Editing a minibinder against MsrA

The target is peptide-methionine (S)-S-oxide reductase MsrA from an unclassified Aminobacterium.

Target sequence: GIIRGVLSTRVGYAGGDTEDPTYHNLGNHIESIQIDYDSQVISFKKLLSIFAESHDSTRVSFARQYMSAIFYSDEKQREEAFAWKEAMNRQGNRPVVTKIMPLKVFYLAEAYHQKYWLRLHRELLREYQVQYPQYEDFLNSTSVARVNGYLGGEGTLSMLEKDVPGLGLSDEGQRRLKNVVQNRD

Starting binder sequence: SEELSEEEREEFKEQLLQIVRSDLGRPLKPEEVELEIFTDEEDPDIIYALLYFEEDGEIKSFLIELRPRN

Folding the sequences together gives this model.
């Protein structure tokens, strides 16, 4: 995550009704990303405005009708979602494939799934593990998220040159990161 | 102004897909993916972005939960 305003990201599972899902035993959960963002940089009001302006009744209908999931947070919403699904099925066109899923719990994925690209670069990973000995601090680090993004192909060398002073890397770490970004193809 | 809003919406979708690629290892092209944005009923400051696409005849999706920090 190198996007301006993104503070941290983490991978997990959500939307299912089973407990303690894992990558290999997901149940009815779907893969999810939880993002902490700076509300002073990313405007919720602007995002809703962009979404509302592109909505029309046809697009909303398409999104709901062909969505993989509708999420509920309480029993009333659950009942309304199921009532919608039954009504659509009674119309008799196509079976409605939409899953009706609870949106109450985000389950953090296993550590080896977090910051995948960074974990492939052991020297850079070690620098951050020394810097953030507590795992939660590692996951919440903006620098960790940005470096993982760069290693995963996000951004340009020009963007990296501006970011590098703030990443908390040693001179050797900075050189390693620049080499990867400079030589990727 | 609608052209600007459409450009901003596509930019946001591409930004989310970059995060999907880096965090989930799934490279997806913007034209292959639909984006739906909605809010949490209990905390309207939380935004959900549902990215969905067809793969092997099935609709698959990723959920992105965006939580504000001050």
């Amino acid at each position: 995550g190198i996007i301006r305003g993104v503070l941290s990201t983490r991978v997990g599972y959500a939307g299912g009704d089973t407990e303690d899902p894992t990558y290999h035993n997901l149940g009815n959960h779907i893969e999810s990303i939880q993002i902490d963002y700076d509300s002073q940089v990313i405007s919720f009001k602007k995002l809703l405005s962009i979404f509302a302006e592109s909505h029309d009744s046809t697009r909303v209908s398409f999104a709901r009708q062909y969505m993989s999931a509708i999420f509920y947070s309480d029993e009333k919403q659950r009942e309304e979602a199921f009532a919608w699904k039954e009504a659509m099925n009674r119309q008799g066109n196509r079976p409605v494939v939409t899953k009706i899923m609870p949106l109450k719990v985000f389950y953090l994925a296993e550590a080896y799934h977090q910051k995948y690209w960074l974990r492939l670069h052991r020297e850079l990973l070690r620098e951050y593990q020394v810097q953030y000995p507590q795992y939660e601090d590692f996951l919440n680090s903006t620098s960790v998220a940005r470096v993982n993004g760069y290693l995963g192909g996000e951004g340009t060398l020009s963007m990296l040159e501006k970011d590098v002073p703030g990443l908390g890397l040693s001179d050797e770490g900075q050189r390693r990161l620049k080499n990867v970004v400079q030589n990727r193809d | 102004s609608e052209e600007l809003s459409e450009e901003e919406r596509e930019e946001f979708k591409e930004q989310l897909l970059q995060i999907v690629r880096s965090d989930l290892g799934r490279p997806l092209k913007p034209e292959e993916v639909e984006l739906e944005i909605f809010t949490d009923e209990e905390d309207p400051d939380i935004i959900y972005a549902l990215l969905y696409f067809e793969e092997d005849g099935e609709i698959k999706s990723f959920l992105i939960e965006l939580r504000p920090r001050n």

All structures here are computed rather than measured, as is every verdict on whether an edit helps, hurts or preserves binding.

1. The first design changes R to Q at position 9 and E to Y at position 42, and I expect binding to stay about the same. On the binder's helix, R9 lies against target I50 and near the like-charged target R59, whereas neutral Q9 rests on target F51. Any relief of repulsion may be offset by the loss of binder E8's salt bridge to target K46. Loop position 42 makes no lasting contact either way. The starting binder remains the parent sequence.

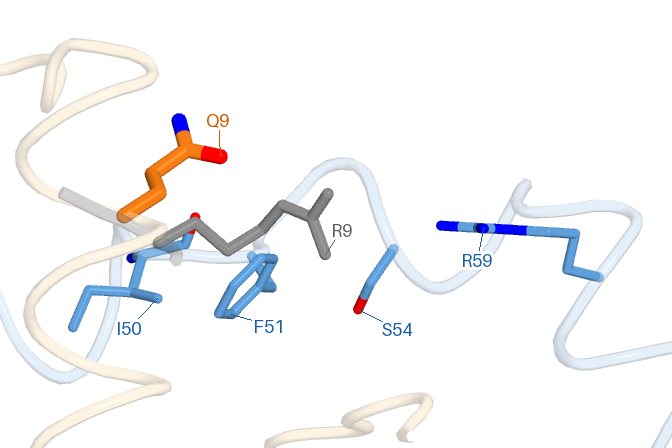
R to Q at position 9, with the old side chain gray, the new one orange, and target I50, F51, S54 and R59 blue. The close-ups each come from a single predicted structure, whose polar contacts are dashed; a bond that most other predictions lack is treated as absent in the text.

2. With R to Y at position 9 and F to H at position 62, the design roughly ties the parent sequence on predicted affinity. Y9 also settles on target F51. On the binder's third strand, H62 keeps the phenylalanine's contact with target E31 and adds a hydrogen bond to its backbone. Both positions seem to allow some variety, and neither edit is kept.

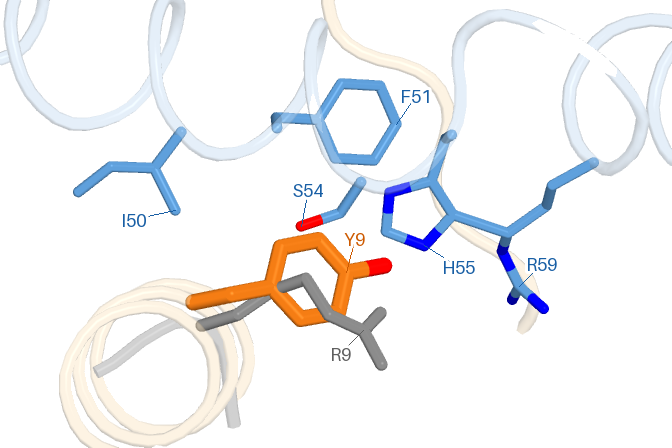
R to Y at position 9, near target I50, F51, H55 and R59.

3. The design with S to E at position 1 and P to T at position 44 is predicted to bind about as tightly as the parent sequence. Binder S1 and P44, both in loops, only graze target E53 and F44 respectively, and their replacements find no stable partner. There was probably little to lose here, and the parent sequence stands.

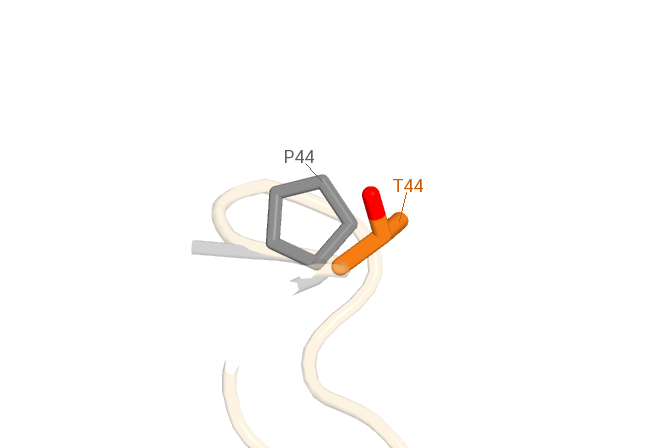
P to T at position 44, with no target residue near enough to draw.

4. Next come S to Q at position 22, D to W at position 23 and Y to I at position 48, which I expect to weaken binding. In the helix, S22 hydrogen-bonds to target E154 and, through backbone, to W117 and N148, while D23 bonds to target T9 and N148. Q22 bonds instead to the backbone of target G152, and W23 trades its hydrogen bonds for contact with target V11, E31, A109 and H113. Position 48, on the second strand, still touches target L103. The binder shifts, suggesting that bulk disrupts this polar network, and the edits are dropped.

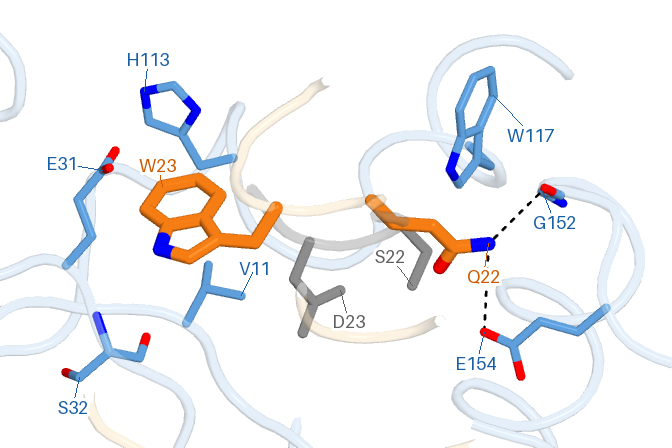
D to W at position 23 and S to Q at position 22, with the old binder overlaid on the new pose, near target V11, E31, H113, G152 and E154.

5. Against the parent sequence, E to Y at position 8 with T to P at position 39 wins on predicted affinity. Helix residue 8 gives up its salt bridge to target K46 but stays on target I50, where an aromatic ring may be the better partner. On the first strand, T39 touches target F44 and L48, and P39 keeps only L48. The contacts themselves don't explain the gain, and I can't assign it to either edit. This design becomes the parent sequence.

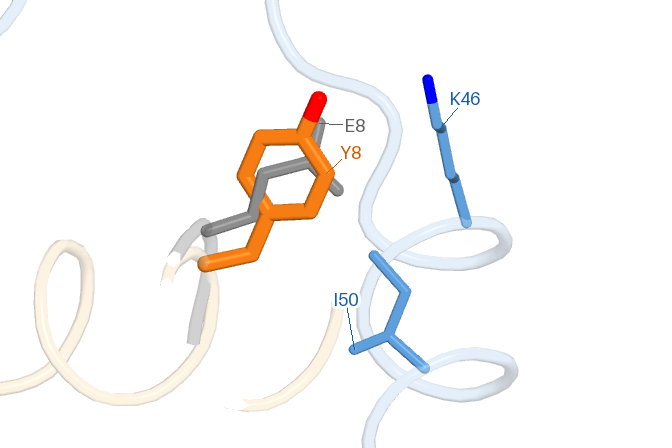
E to Y at position 8, beside target K46 and I50.

6. Changing E to L at position 65 and R to F at position 67 may well leave modelled binding as tight as before. Both sit on the third strand, whose backbone pairs with target I33, I35 and Y37, and that pairing survives. L65 exchanges a hydrogen bond to target Q34 for contact with target F106, while F67 lies on Q34 as the arginine did. The backbone seems to matter more than these side chains. Neither edit is carried forward.

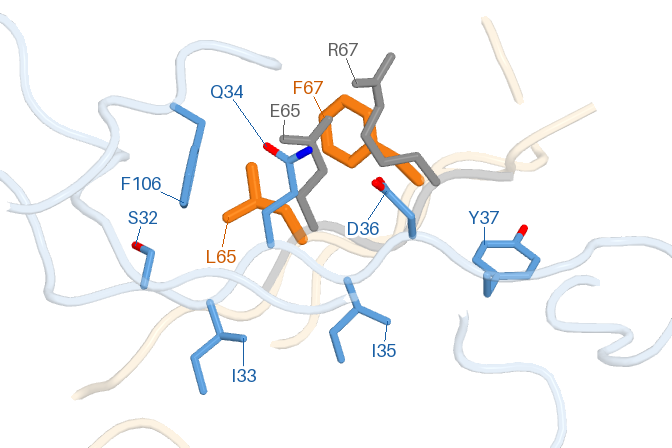
R to F at position 67 and E to L at position 65, along target S32 to Y37 and near F106.

7. My expectation is that L to K at position 16 with R to L at position 21 weakens binding severely. In the parent helix, L16 brushes target I3 and I35, and R21 makes backbone-mediated hydrogen bonds with target W117 and G152. The new design cannot be placed reliably, so there are no contacts to compare. A charge beside that hydrophobic patch is a plausible cause, though either edit could contribute. Both are discarded.

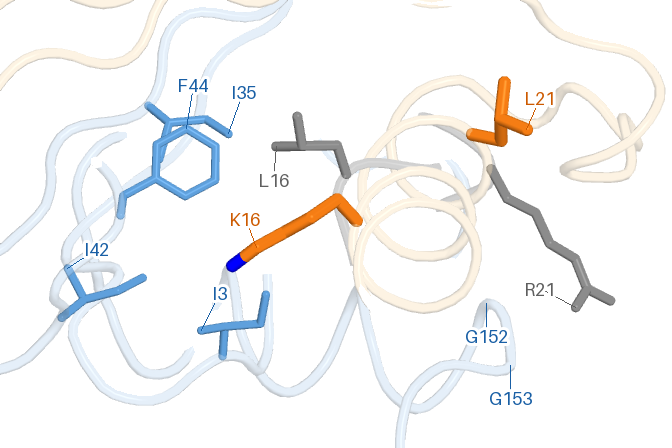
L to K at position 16 and R to L at position 21, with target I3, I35, F44 and G152.

8. Combining L to M at position 24, E to D at position 65 and R to M at position 69 loses to the parent sequence on computed affinity. M24 keeps the helix on target V11 and I33 and adds E31, and D65 preserves the glutamate's contacts. At the end of the third strand, M69 keeps its backbone pairing but loses the arginine's salt bridge to target D36 and hydrogen bonds to target S8 and N140. Binder S22 and D23 also lose bonds to target E154 and N148. These polar losses may explain the decline, and the parent sequence stays.

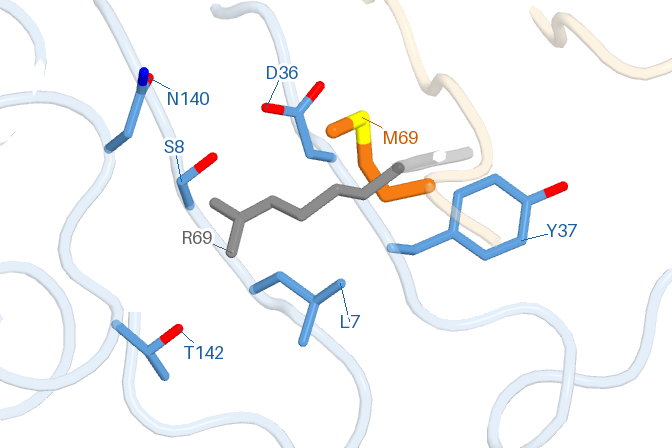
R to M at position 69, among target L7, S8, D36, Y37 and N140.

9. The design with S to F at position 5, F to I at position 12 and R to P at position 67 is predicted to bind far less tightly, and is set aside. In the parent helix, S5 touches target I50, and F12 nestles among target F44, L47 and F51. R67 pairs with the backbone of target I35 and Y37. No trustworthy complex emerges after the edits. Proline lacks the amide hydrogen that strand pairing needs, so I suspect it, but losing the ring at position 12 could matter too.

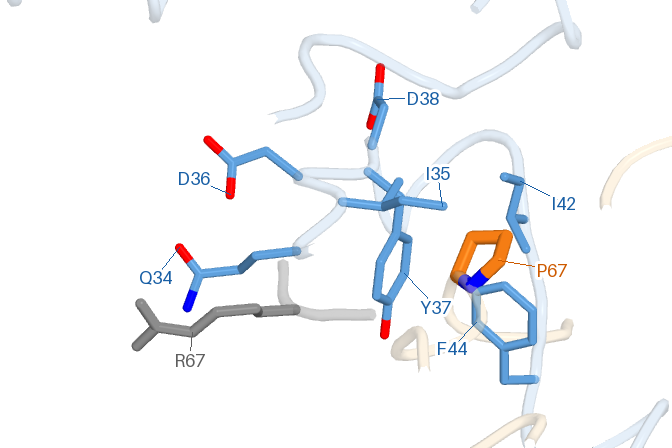
R to P at position 67, with the variant overlaid on the earlier pose, beside target Q34 to D38.

10. For Y to W at position 8, F to Q at position 62 and R to N at position 67, I expect much weaker binding. The original residues rest on target I50, E31 and Q34 respectively, while the new design's placement is too uncertain to read. Asparagine is a poor strand former and glutamine removes a ring from the same strand, so the pairing may suffer, but that is conjecture. The parent sequence is unchanged.

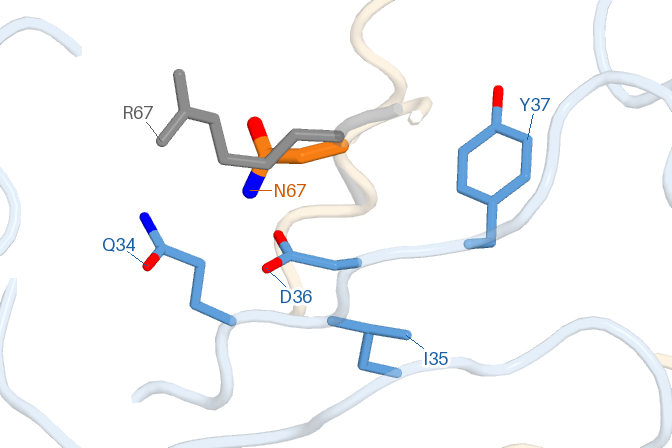
R to N at position 67, with target Q34, I35, D36 and Y37.

11. Against the parent sequence, F to V at position 38 with R to Q at position 67 comes out about level on predicted affinity. On the first strand, the smaller V38 lets go of target F71 and only skims target S73 and Q77. Q67 retains the backbone pairing and adds a hydrogen bond to target D36. The effects may cancel or both be small, and neither edit is kept.

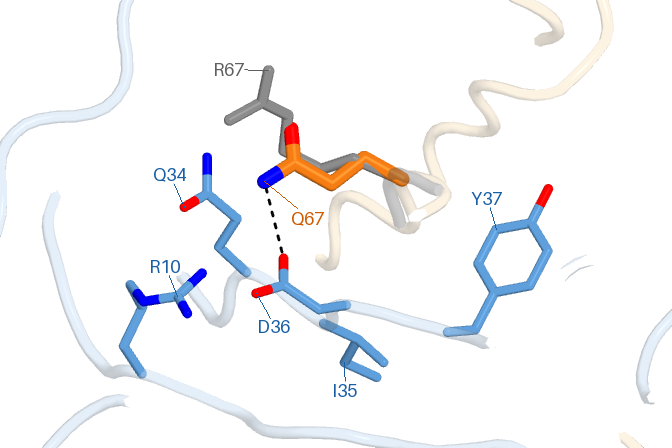
R to Q at position 67, near target R10, Q34, D36 and Y37.

12. Changing E to T at position 36, I to L at position 37 and F to M at position 38 gives a design expected to bind about as tightly as the parent sequence. T36 loses a marginal contact with target R64. L37 extends from target F51 to L47 and L48, while M38 has only a faint hold on target F71, where the ring sat. This part of the first strand appears to accept several hydrophobic arrangements. The parent sequence stands.

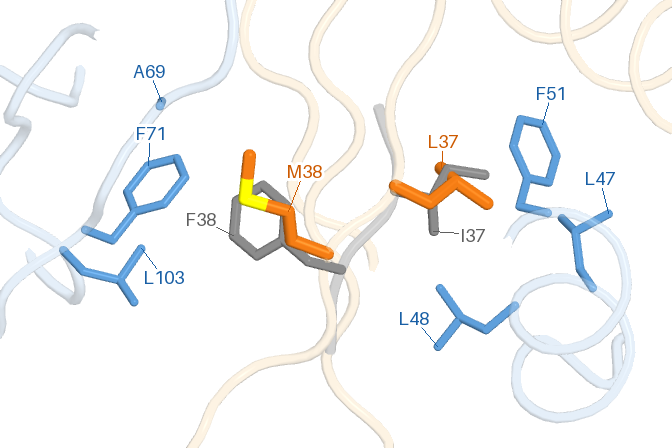
I to L at position 37 and F to M at position 38, with target L47, L48, F51 and F71.

13. Together, E to R at position 2, E to P at position 41 and E to Q at position 65 are predicted to strengthen binding. Helix residue 2, previously without a steady partner, now just reaches target E53, and loop residue 41 stays at the fringe near target S73 and Q77. Q65 keeps the backbone pairing and the hydrogen bond to target Q34, and binder R67 gains contact with target D36. These small changes don't explain the gain, though each edit removes a negative charge, which might help. All three enter the parent sequence.

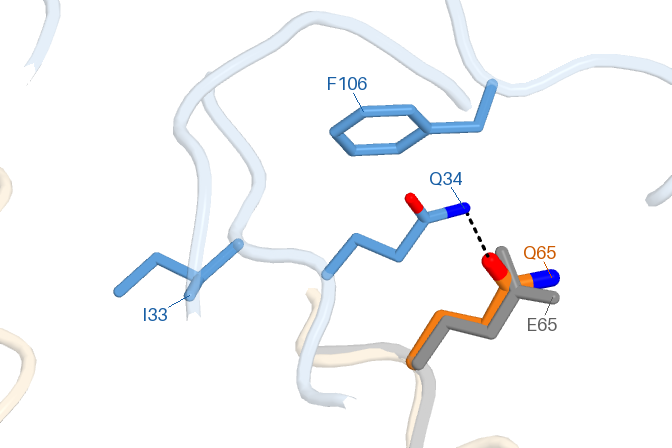
E to Q at position 65, beside target I33, Q34 and F106.

14. With S to T at position 5, F to Y at position 38 and L to M at position 66, modelled affinity is essentially tied. T5 stays on target I50. Y38 keeps target F71 and adds a hydrogen bond to the backbone of target A69, and M66 reaches target F44 as well as I35 and Y37. Losses elsewhere, including binder S22's bond to target E154, may balance these additions. The edits are not adopted.

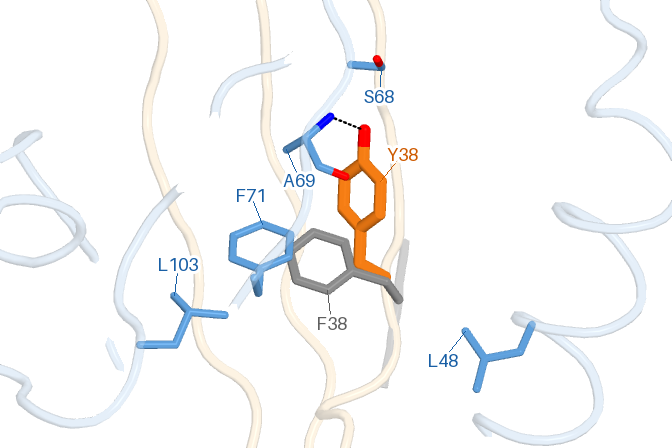
F to Y at position 38, near target L48, A69, F71 and L103.

15. The design carrying E to P at position 34, D to N at position 45 and I to V at position 59 is expected to bind less tightly than the parent sequence. P34 loses only a glancing contact with target R59, loop residue N45 keeps the backbone hydrogen bond to target Y37, and third-strand residue 59 moves from target S68 to Y66. None of this clearly accounts for the decline, although proline might strain the first strand. These edits are dropped.

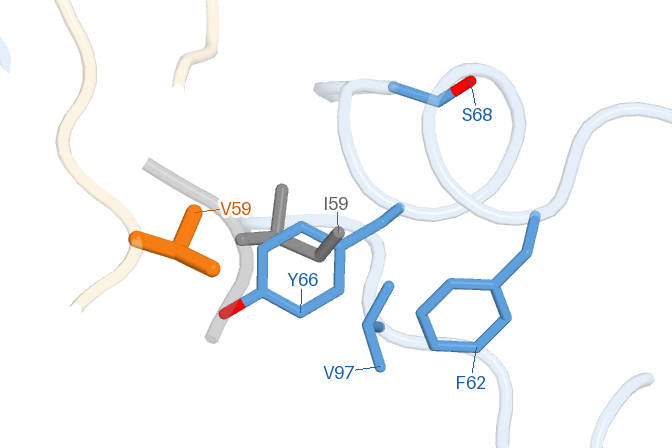
I to V at position 59, with target F62, Y66, S68 and V97.

16. I expect D to E at position 23 with L to M at position 35 to strengthen binding. E23 keeps the aspartate's hydrogen bonds to target T9 and N148 and, with its extra methylene, forms a salt bridge to target K115. On the first strand, M35 loses the leucine's contact with target F51, while binder R69 extends the backbone pairing to target S39. The salt bridge is an attractive explanation, consistent with the decline when W23 lost the polar contacts, but neither edit is tested alone. This becomes the parent sequence.

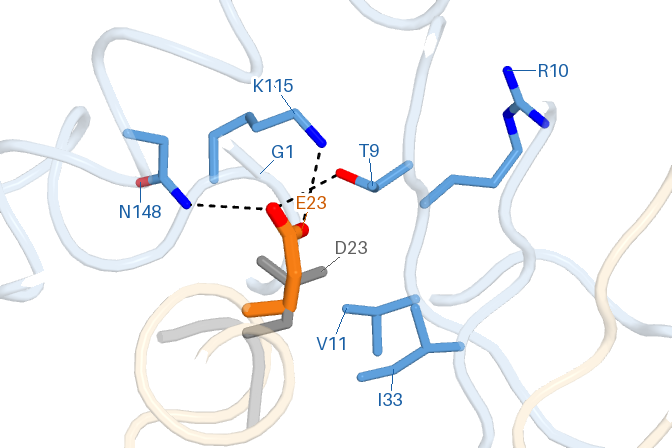
D to E at position 23, among target T9, V11, I33, K115 and N148.

17. Against the parent sequence, Y to E at position 8, S to T at position 22 and D to N at position 43 lose heavily on predicted affinity. E8 fails to hold target I50 as the tyrosine did. T22 still bonds to target E154, but the backbone hydrogen bond moves from target N148 to W117. Loop position 43 has no lasting contact in either form. Losing the ring or putting a branched residue in the helix could each be costly, and none of the edits is kept.

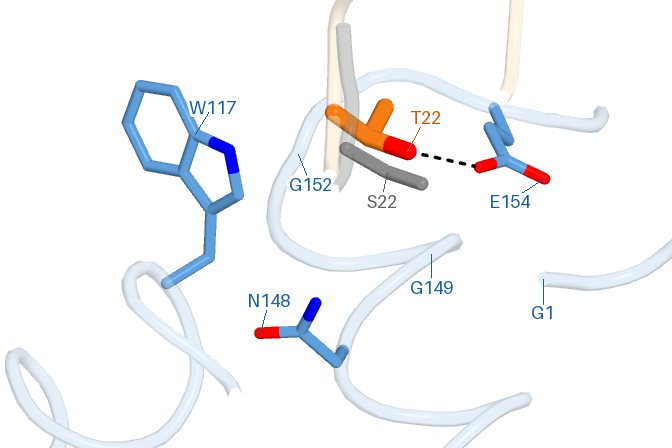
S to T at position 22, near target W117, N148, G152 and E154.

The best overall is design 16, predicted to bind far better than the starting binder. It carries R2, Y8, E23, M35, P39, P41 and Q65, accumulated from designs 5, 13 and 16.

Final binder sequence: SRELSEEYREEFKEQLLQIVRSELGRPLKPEEVEMEIFPDPEDPDIIYALLYFEEDGEIKSFLIQLRPRN

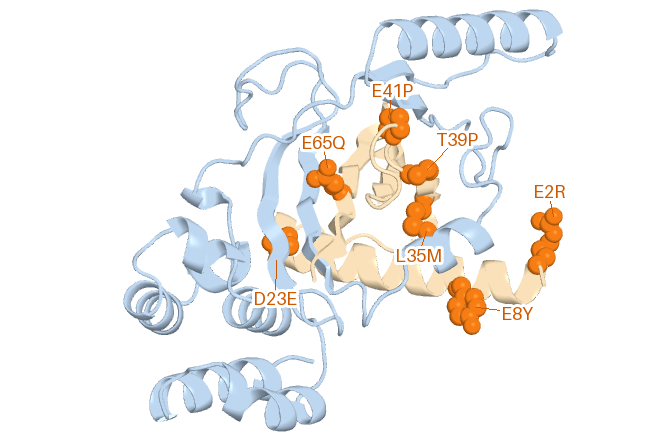
The final complex, with the target pale blue, the binder pale orange, and side chains that differ from the start as orange spheres.

The predictions favor a binder whose positions 63, 65, 67 and 69 pair backbone to backbone with target E31 through S39. Side chains at 65 and 67 can vary, with glutamine and arginine in the best design, while arginine at 69 supplies a salt bridge to target D36. Hydrophobic residues flank this strand: binder Y8 and F12 cover target I50, F44 and L47, and binder I19, L24, I64 and L66 cover the surface around target I33 and I35. Binder positions 37 and 38 accept several nonpolar side chains.

Near the end of the helix, the favored pair is a small serine at 22, by target N148 and E154, and a glutamate at 23 that reaches target T9, N148 and K115. The predictions argue against bulk at these two positions, charge at 16, loss of the rings at 8 and 12, and proline or asparagine at 67. Each of those warnings is an inference from designs carrying several edits at once.